The target was CoA pyrophosphatase from Bacillota.

Target sequence: MDLNYIINRVNSRTPKPMDVKYRYAVLVPMIKNNHRWELIYEMRAKTLKRQPGEISFPGGEVEKGETYEEAAIRETIEELNINENNIYVIGELDYFVSYYNSTIHSFLATIDGINVDKVQPNKGEVDHIFTVPVDFFIKNEPKVYYVDLHTSINRDFPYNLIQNGENYNWQKGKHSVYFYRYNDYIIWGYTAKMTKHFIDIIKPLEL

Starting minibinder: SLEEIVESSTRSELNFLRRVFDKFDENGGLSSDEEEARDYLILIKGMKNPKLKEAIERFLNGEMSSEEYEKLLEKIEKKLQ

A model of the two together, with the target as the first chain:
Amino acid sequence: MDLNYIINRVNSRTPKPMDVKYRYAVLVPMIKNNHRWELIYEMRAKTLKRQPGEISFPGGEVEKGETYEEAAIRETIEELNINENNIYVIGELDYFVSYYNSTIHSFLATIDGINVDKVQPNKGEVDHIFTVPVDFFIKNEPKVYYVDLHTSINRDFPYNLIQNGENYNWQKGKHSVYFYRYNDYIIWGYTAKMTKHFIDIIKPLEL
Amino acid sequence: SLEEIVESSTRSELNFLRRVFDKFDENGGLSSDEEEARDYLILIKGMKNPKLKEAIERFLNGEMSSEEYEKLLEKIEKKLQ
């Protein structure tokens, strides 16, 4: 194998995360409501197969030829029935790499030129929307619960090929699950985690 | 310069530039409401694309004409299509 060939093959590409099968994008939409910045959330339609009635940000799977940002915008337009001109993306937030072979990229955006009370979301996908003041999340820490992750080994695993065989000390994982309660709403899981990470970025420093 | 602005602009940035133009055309400024005008100035200050930020600021200060600004919008639109 020629060294020049190897160098060119490695340097002609853009690195990407290994084993990622599904790519998702969401918008974290801020709207000025009653003179304060609020985040828009969706309650997913009760008729959906995945996560019916759960609270989420607008978003979905990234399509072929589409950037993460483009997907977040497209899904928001479709789900909220708003115009592309209503959306200004400020920037990308932290992205999540899940143990389910997926990534979720999130984008902070302002929503302008609409009255949130007049939004008519796509009823096939969204039951209704609501807003939560950004200040609520700054003042109210989420409750945190932990899910332990363990390795389950297939029966045909070649233990004779590894150090310590069946006594191998497999690493264990831990997954945090956040919960916010706002009025009668429970915001939890990935949506709460993305909210918490955004709030951590913007939270004032304590003296 | 202008070509660099066009090459680096996103669809979301284009839409924001249009919104700024529409606001200025309606009001002679970013907004007749002081809170809204302040919010727009903060958004402009926070823009990641420094050449695009400069273009908006030049437009708002009268250093770039409405005709020049519209031509910029048209070039960005063409590139993104």

All structures and outcomes described here were predicted by a model, and none was measured in an experiment.

The first mutant combined D39L and K48A. Binder D39, on helix 3, had formed a salt bridge with target K32 and rested against target W37, while K48, in a binder loop, only grazed target I90, G91 and E92. It scored far below the starting design and could not be placed reliably on the target. Losing the charge opposite K32 was a plausible cause, though K48A may have contributed.

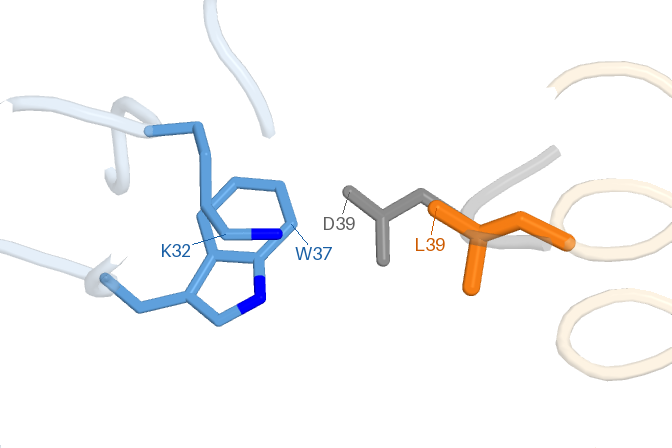
D39L overlaid on the earlier pose, with the old side chain gray, the new one orange, and target K32 and W37 blue. Only one of the repeated predictions is pictured each time, with dashes for its possible hydrogen bonds; some don't hold up in repeat predictions, and the text doesn't count them.

Next came S12N and N15R on helix 2. Binder S12 had touched target V89 and hydrogen-bonded to its backbone, and N15 had lain against target E84. This pair scored above the start and became the working design. N12 kept the backbone bond and also reached target Y88, while R15 added a salt bridge to E84. These gains apparently outweighed the loss of binder R11's packing on E84 and binder R19's bond to the target N85 backbone.

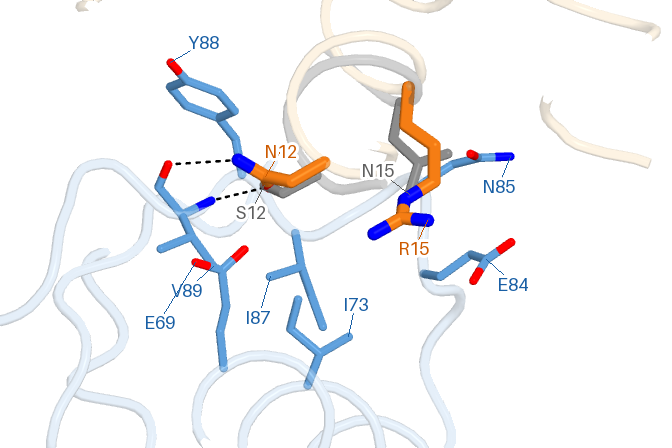
S12N and N15R beside target E84, Y88 and V89.

R19Q was paired with K71E. Binder R19 had leaned on target D112 in a salt bridge, whereas K71, on helix 5, had no lasting target contact. The mutant scored above the working design, and both mutations were carried forward. Q19 hydrogen-bonded to the backbone of target N85, and E71 stayed out of contact. The restored backbone bond seemed the likelier explanation, but neither mutation was tested alone.

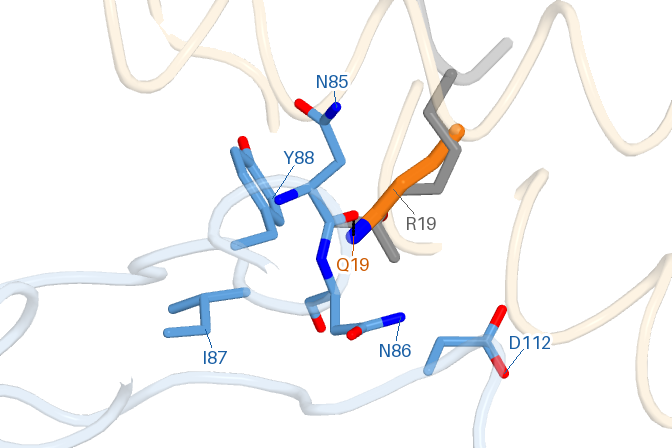
R19Q with target N85, Y88 and D112.

N12F and D39R changed both contacting helices. Binder N12 had sat against target Y88 and V89, bonding to the latter's backbone, and D39 had met target K32 and W37. The result fell far below the working design, with no dependable binding arrangement. A phenyl ring cannot replace an amide's hydrogen bonds, and arginine would face a like charge in K32, so either could have been responsible.

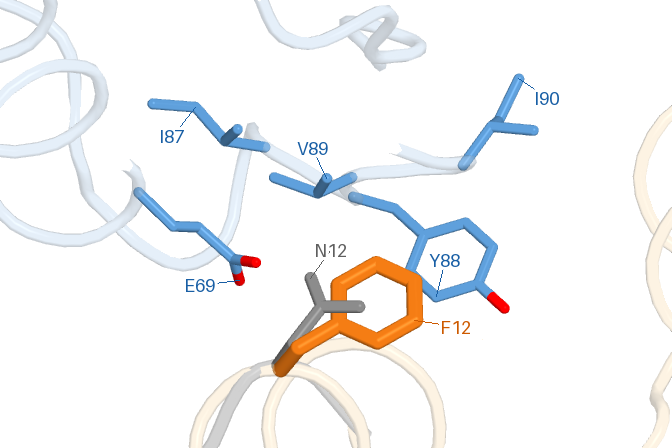
N12F overlaid on the earlier pose near target I87, Y88 and V89.

K23V and Y40G both involved target D112, which in the working design formed a salt bridge with binder K23 and was touched and hydrogen-bonded by binder Y40. This mutant scored far below that design, and its position on the target was uncertain. Stripping D112 of these partners probably hurt, and glycine may also have loosened helix 3.

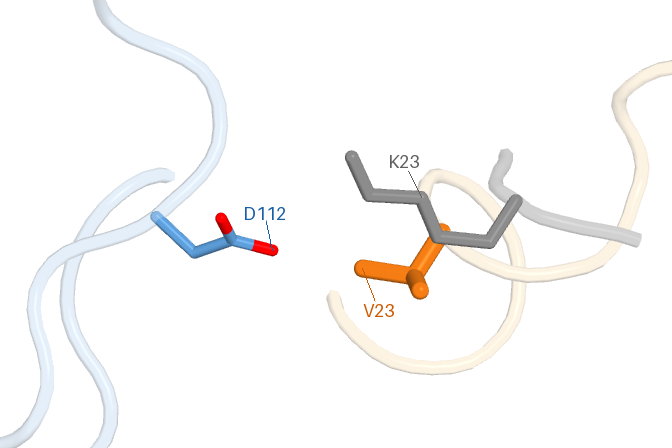
K23V overlaid on the earlier pose beside target D112.

The same binder partners of D112 were then changed through K23H and Y40R. The pair landed far below the working design. Yet H23 hydrogen-bonded to D112, R40 formed a salt bridge with it, and binder L43 gained contact with target T110. Binder R15 did lose a bond to the target I87 backbone, but the contacts did not readily explain so large a drop.

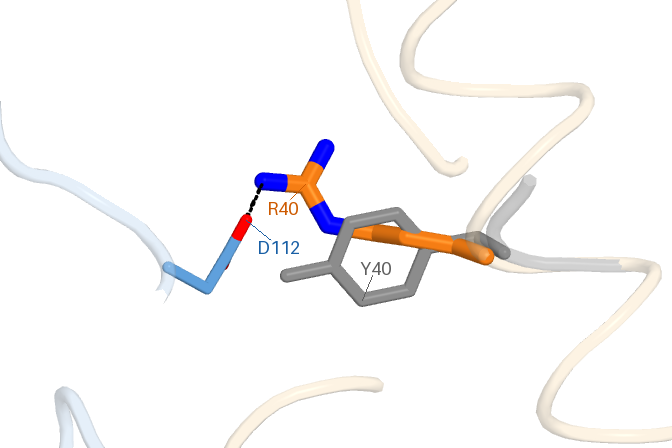
Y40R next to target D112.

Another mutant carried R11N and N12R. Binder R11 had only brushed target E84, while N12 had engaged the target strand at Y88 and V89. It scored far below the working design, and no convincing complex emerged. Since R11 had made so little contact, the stronger suspicion was that arginine was too long for position 12.

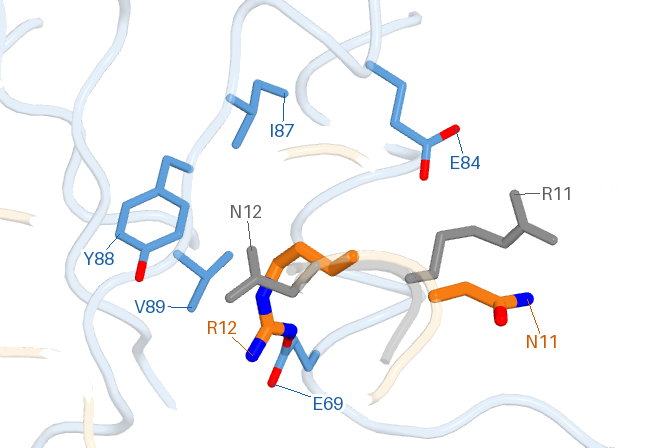
N12R and R11N with target E69, E84, Y88 and V89.

N12E came with E35D. Besides altering the binder's link to the target V89 backbone, this shortened binder E35, which had nestled against target K32 and H35, making a salt bridge and a hydrogen bond respectively. The mutant came in far below the working design, without a trustworthy placement. Glutamate cannot donate a hydrogen bond as asparagine does, and aspartate may have fallen short of its partners.

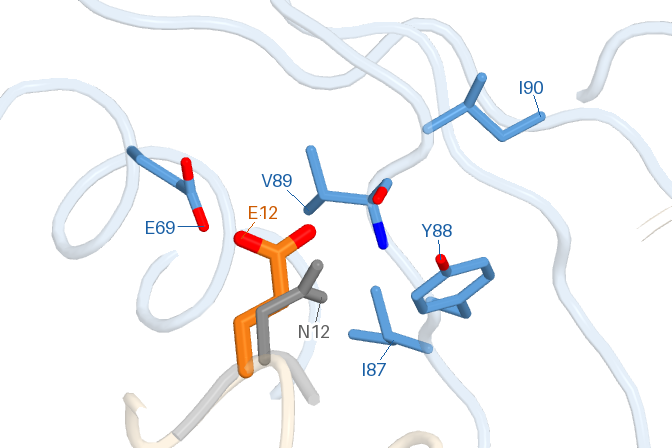
N12E overlaid on the earlier pose near target E69, I87 and V89.

R15S and D39Y followed. Binder R15 had lain along target E84 and N85 and bonded to the I87 backbone, while D39 had paired with target K32 beside W37. This combination scored below the working design. S15 bonded to the backbones of target E84 and I87, Y39 touched K32 and W37 and bonded to target D112, and binder R11 and Q19 gained contacts too. These additions perhaps failed to repay the lost D39 salt bridge or the packing at position 15.

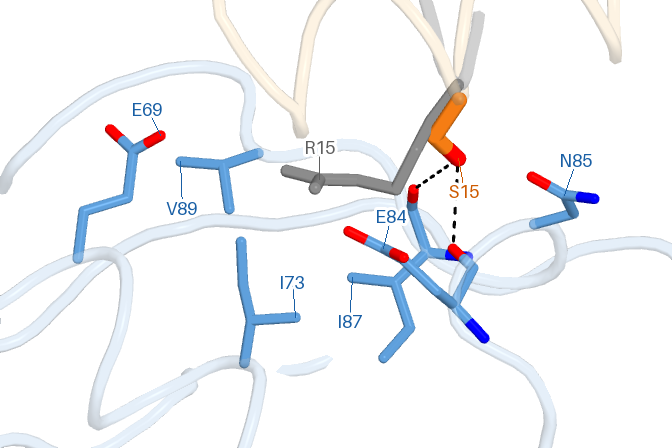
R15S with target E84, N85 and I87.

N12M and Q19T replaced binder amides that had hydrogen-bonded to the target backbone, at V89 and N85 respectively. The mutant scored far below the working design, and the model could not settle on a bound position. Methionine offers no side-chain donor, and threonine is shorter and less suited to a helix than glutamine, so both may have cost something.

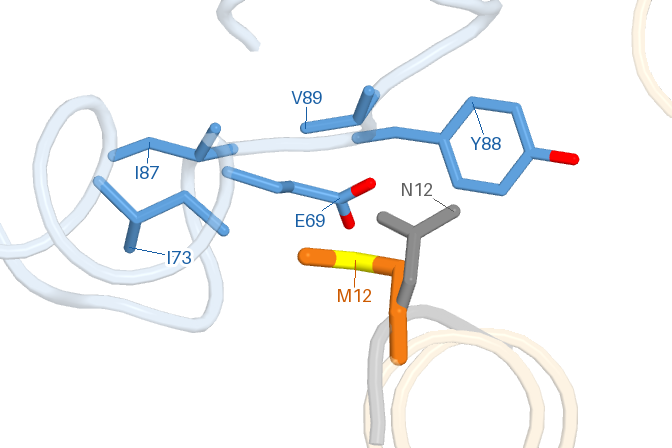
N12M among target I73, I87, Y88 and V89.

R15V was tried with D22R. Binder R15 had contacted target E84, N85 and the I87 backbone, while D22 had no persistent target partner. The pair scored far above the working design and took its place. V15 still packed against E84 and N85, and R22 only skimmed N85. Binder N12 gave up target Y88 but gained contact with I73 and a bond to the I87 backbone, while binder Q19 traded its N85 bond for packing. Compact valine may have let helix 2 seat better, and D22R may have suited the acidic surface nearby, but their effects were not separated.

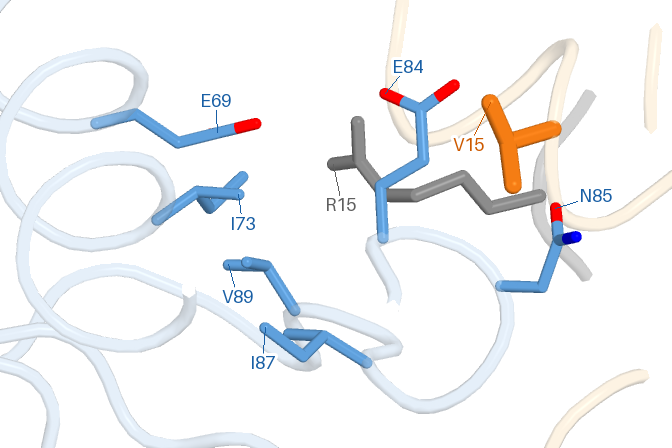
R15V with target I73, E84, N85 and I87.

V15Y and R22Y then replaced the binder valine resting on target E84 and N85 and the arginine at the fringe of N85. This mutant scored below the new working design. Y15 kept the same neighbors, Y22 made no stable contact, and binder E35 lost its packing against target K32. The rings seemed to add bulk without finding new partners, and the lost positive charge may also have mattered.

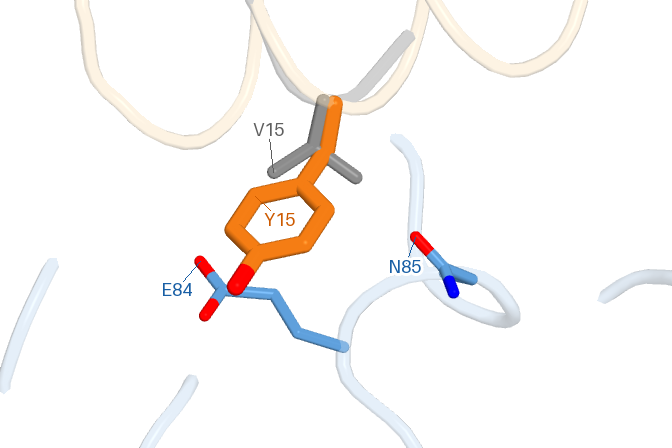
V15Y beside target E84 and N85.

R18Q was combined with E35H. Binder R18 had formed a salt bridge with target E84 and a hydrogen bond with N85, and binder E35 had done likewise with target K32 and H35. The outcome was below the working design. Neither new side chain stayed in contact with the target, suggesting that one or both of these charged interactions had been useful.

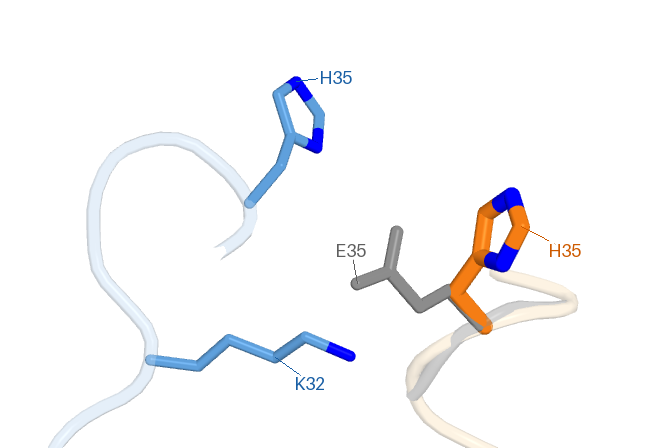
Binder mutation E35H with target K32 and H35.

R11E and Y40I changed binder R11, by now in a salt bridge with target E84, and Y40, which had touched and hydrogen-bonded to target D112. The mutant scored far below the working design and yielded no reliable complex. E11 may have repelled E84, while isoleucine lacked the hydroxyl that tyrosine had offered D112.

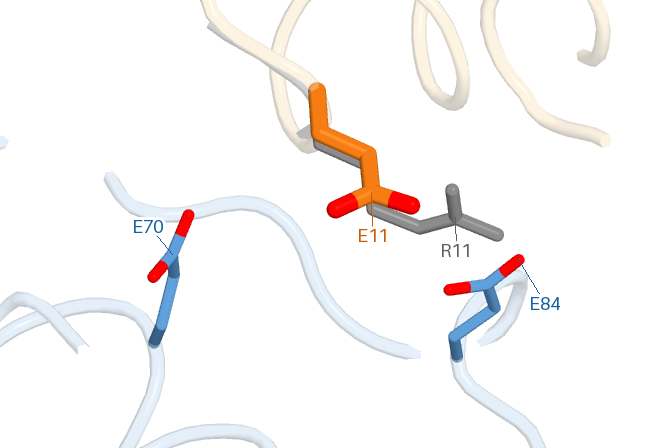
R11E overlaid on the earlier pose near target E70 and E84.

R11Y and N12W put aromatics at adjacent binder positions. R11 had paired with target E84, and N12 had fitted against target I73 and V89 while bonding to the I87 and V89 backbones. They scored far below the working design, leaving the binding geometry unresolved. Tryptophan was probably too bulky so close to the strand, although the missing R11 charge could have shared the blame.

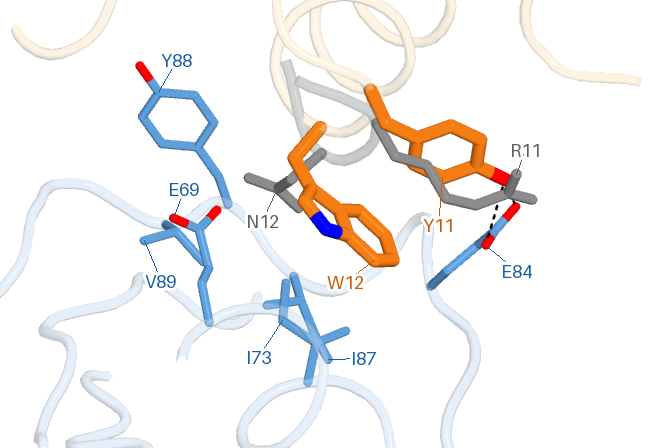
N12W and R11Y with target I73, E84, I87 and V89.

The best design overall was the one reached with R15V and D22R, which also retained S12N, R19Q and K71E. It scored far above the start, and its interface was predicted with confidence.

Final sequence: SLEEIVESSTRNELVFLRQVFRKFDENGGLSSDEEEARDYLILIKGMKNPKLKEAIERFLNGEMSSEEYEELLEKIEKKLQ

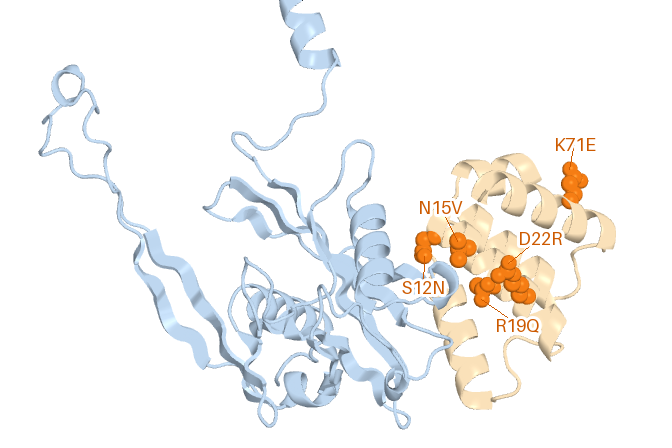
The final complex, with the target pale blue, the binder pale orange, and side chains that differ from the start as orange spheres.

On binder helix 2, the predictions favored a short polar residue at position 12, with asparagine bonding to the target backbone at I87 and V89. They also favored compact V15 against target E84 and N85, introduced together with R22, and Q19 beside N85. Positive side chains met the target's acids: binder R11 and R18 at E84, and K23 at D112.

On helix 3, the preferred design kept acidic E35 and D39 facing target K32, and Y40 bonded to target D112. Binder F16 and L43 supplied hydrophobic packing around target Y88, I90 and T110, though neither was varied. Binder E36, close to the like charge of D112, also went untested.

The predictions argued against longer or bulkier residues at position 12, replacing Y40, and giving up the charge pairs at target K32 and E84. Because every mutant carried two mutations, these preferences remained inferences, best supported at position 12, where the pattern recurred with different accompanying mutations.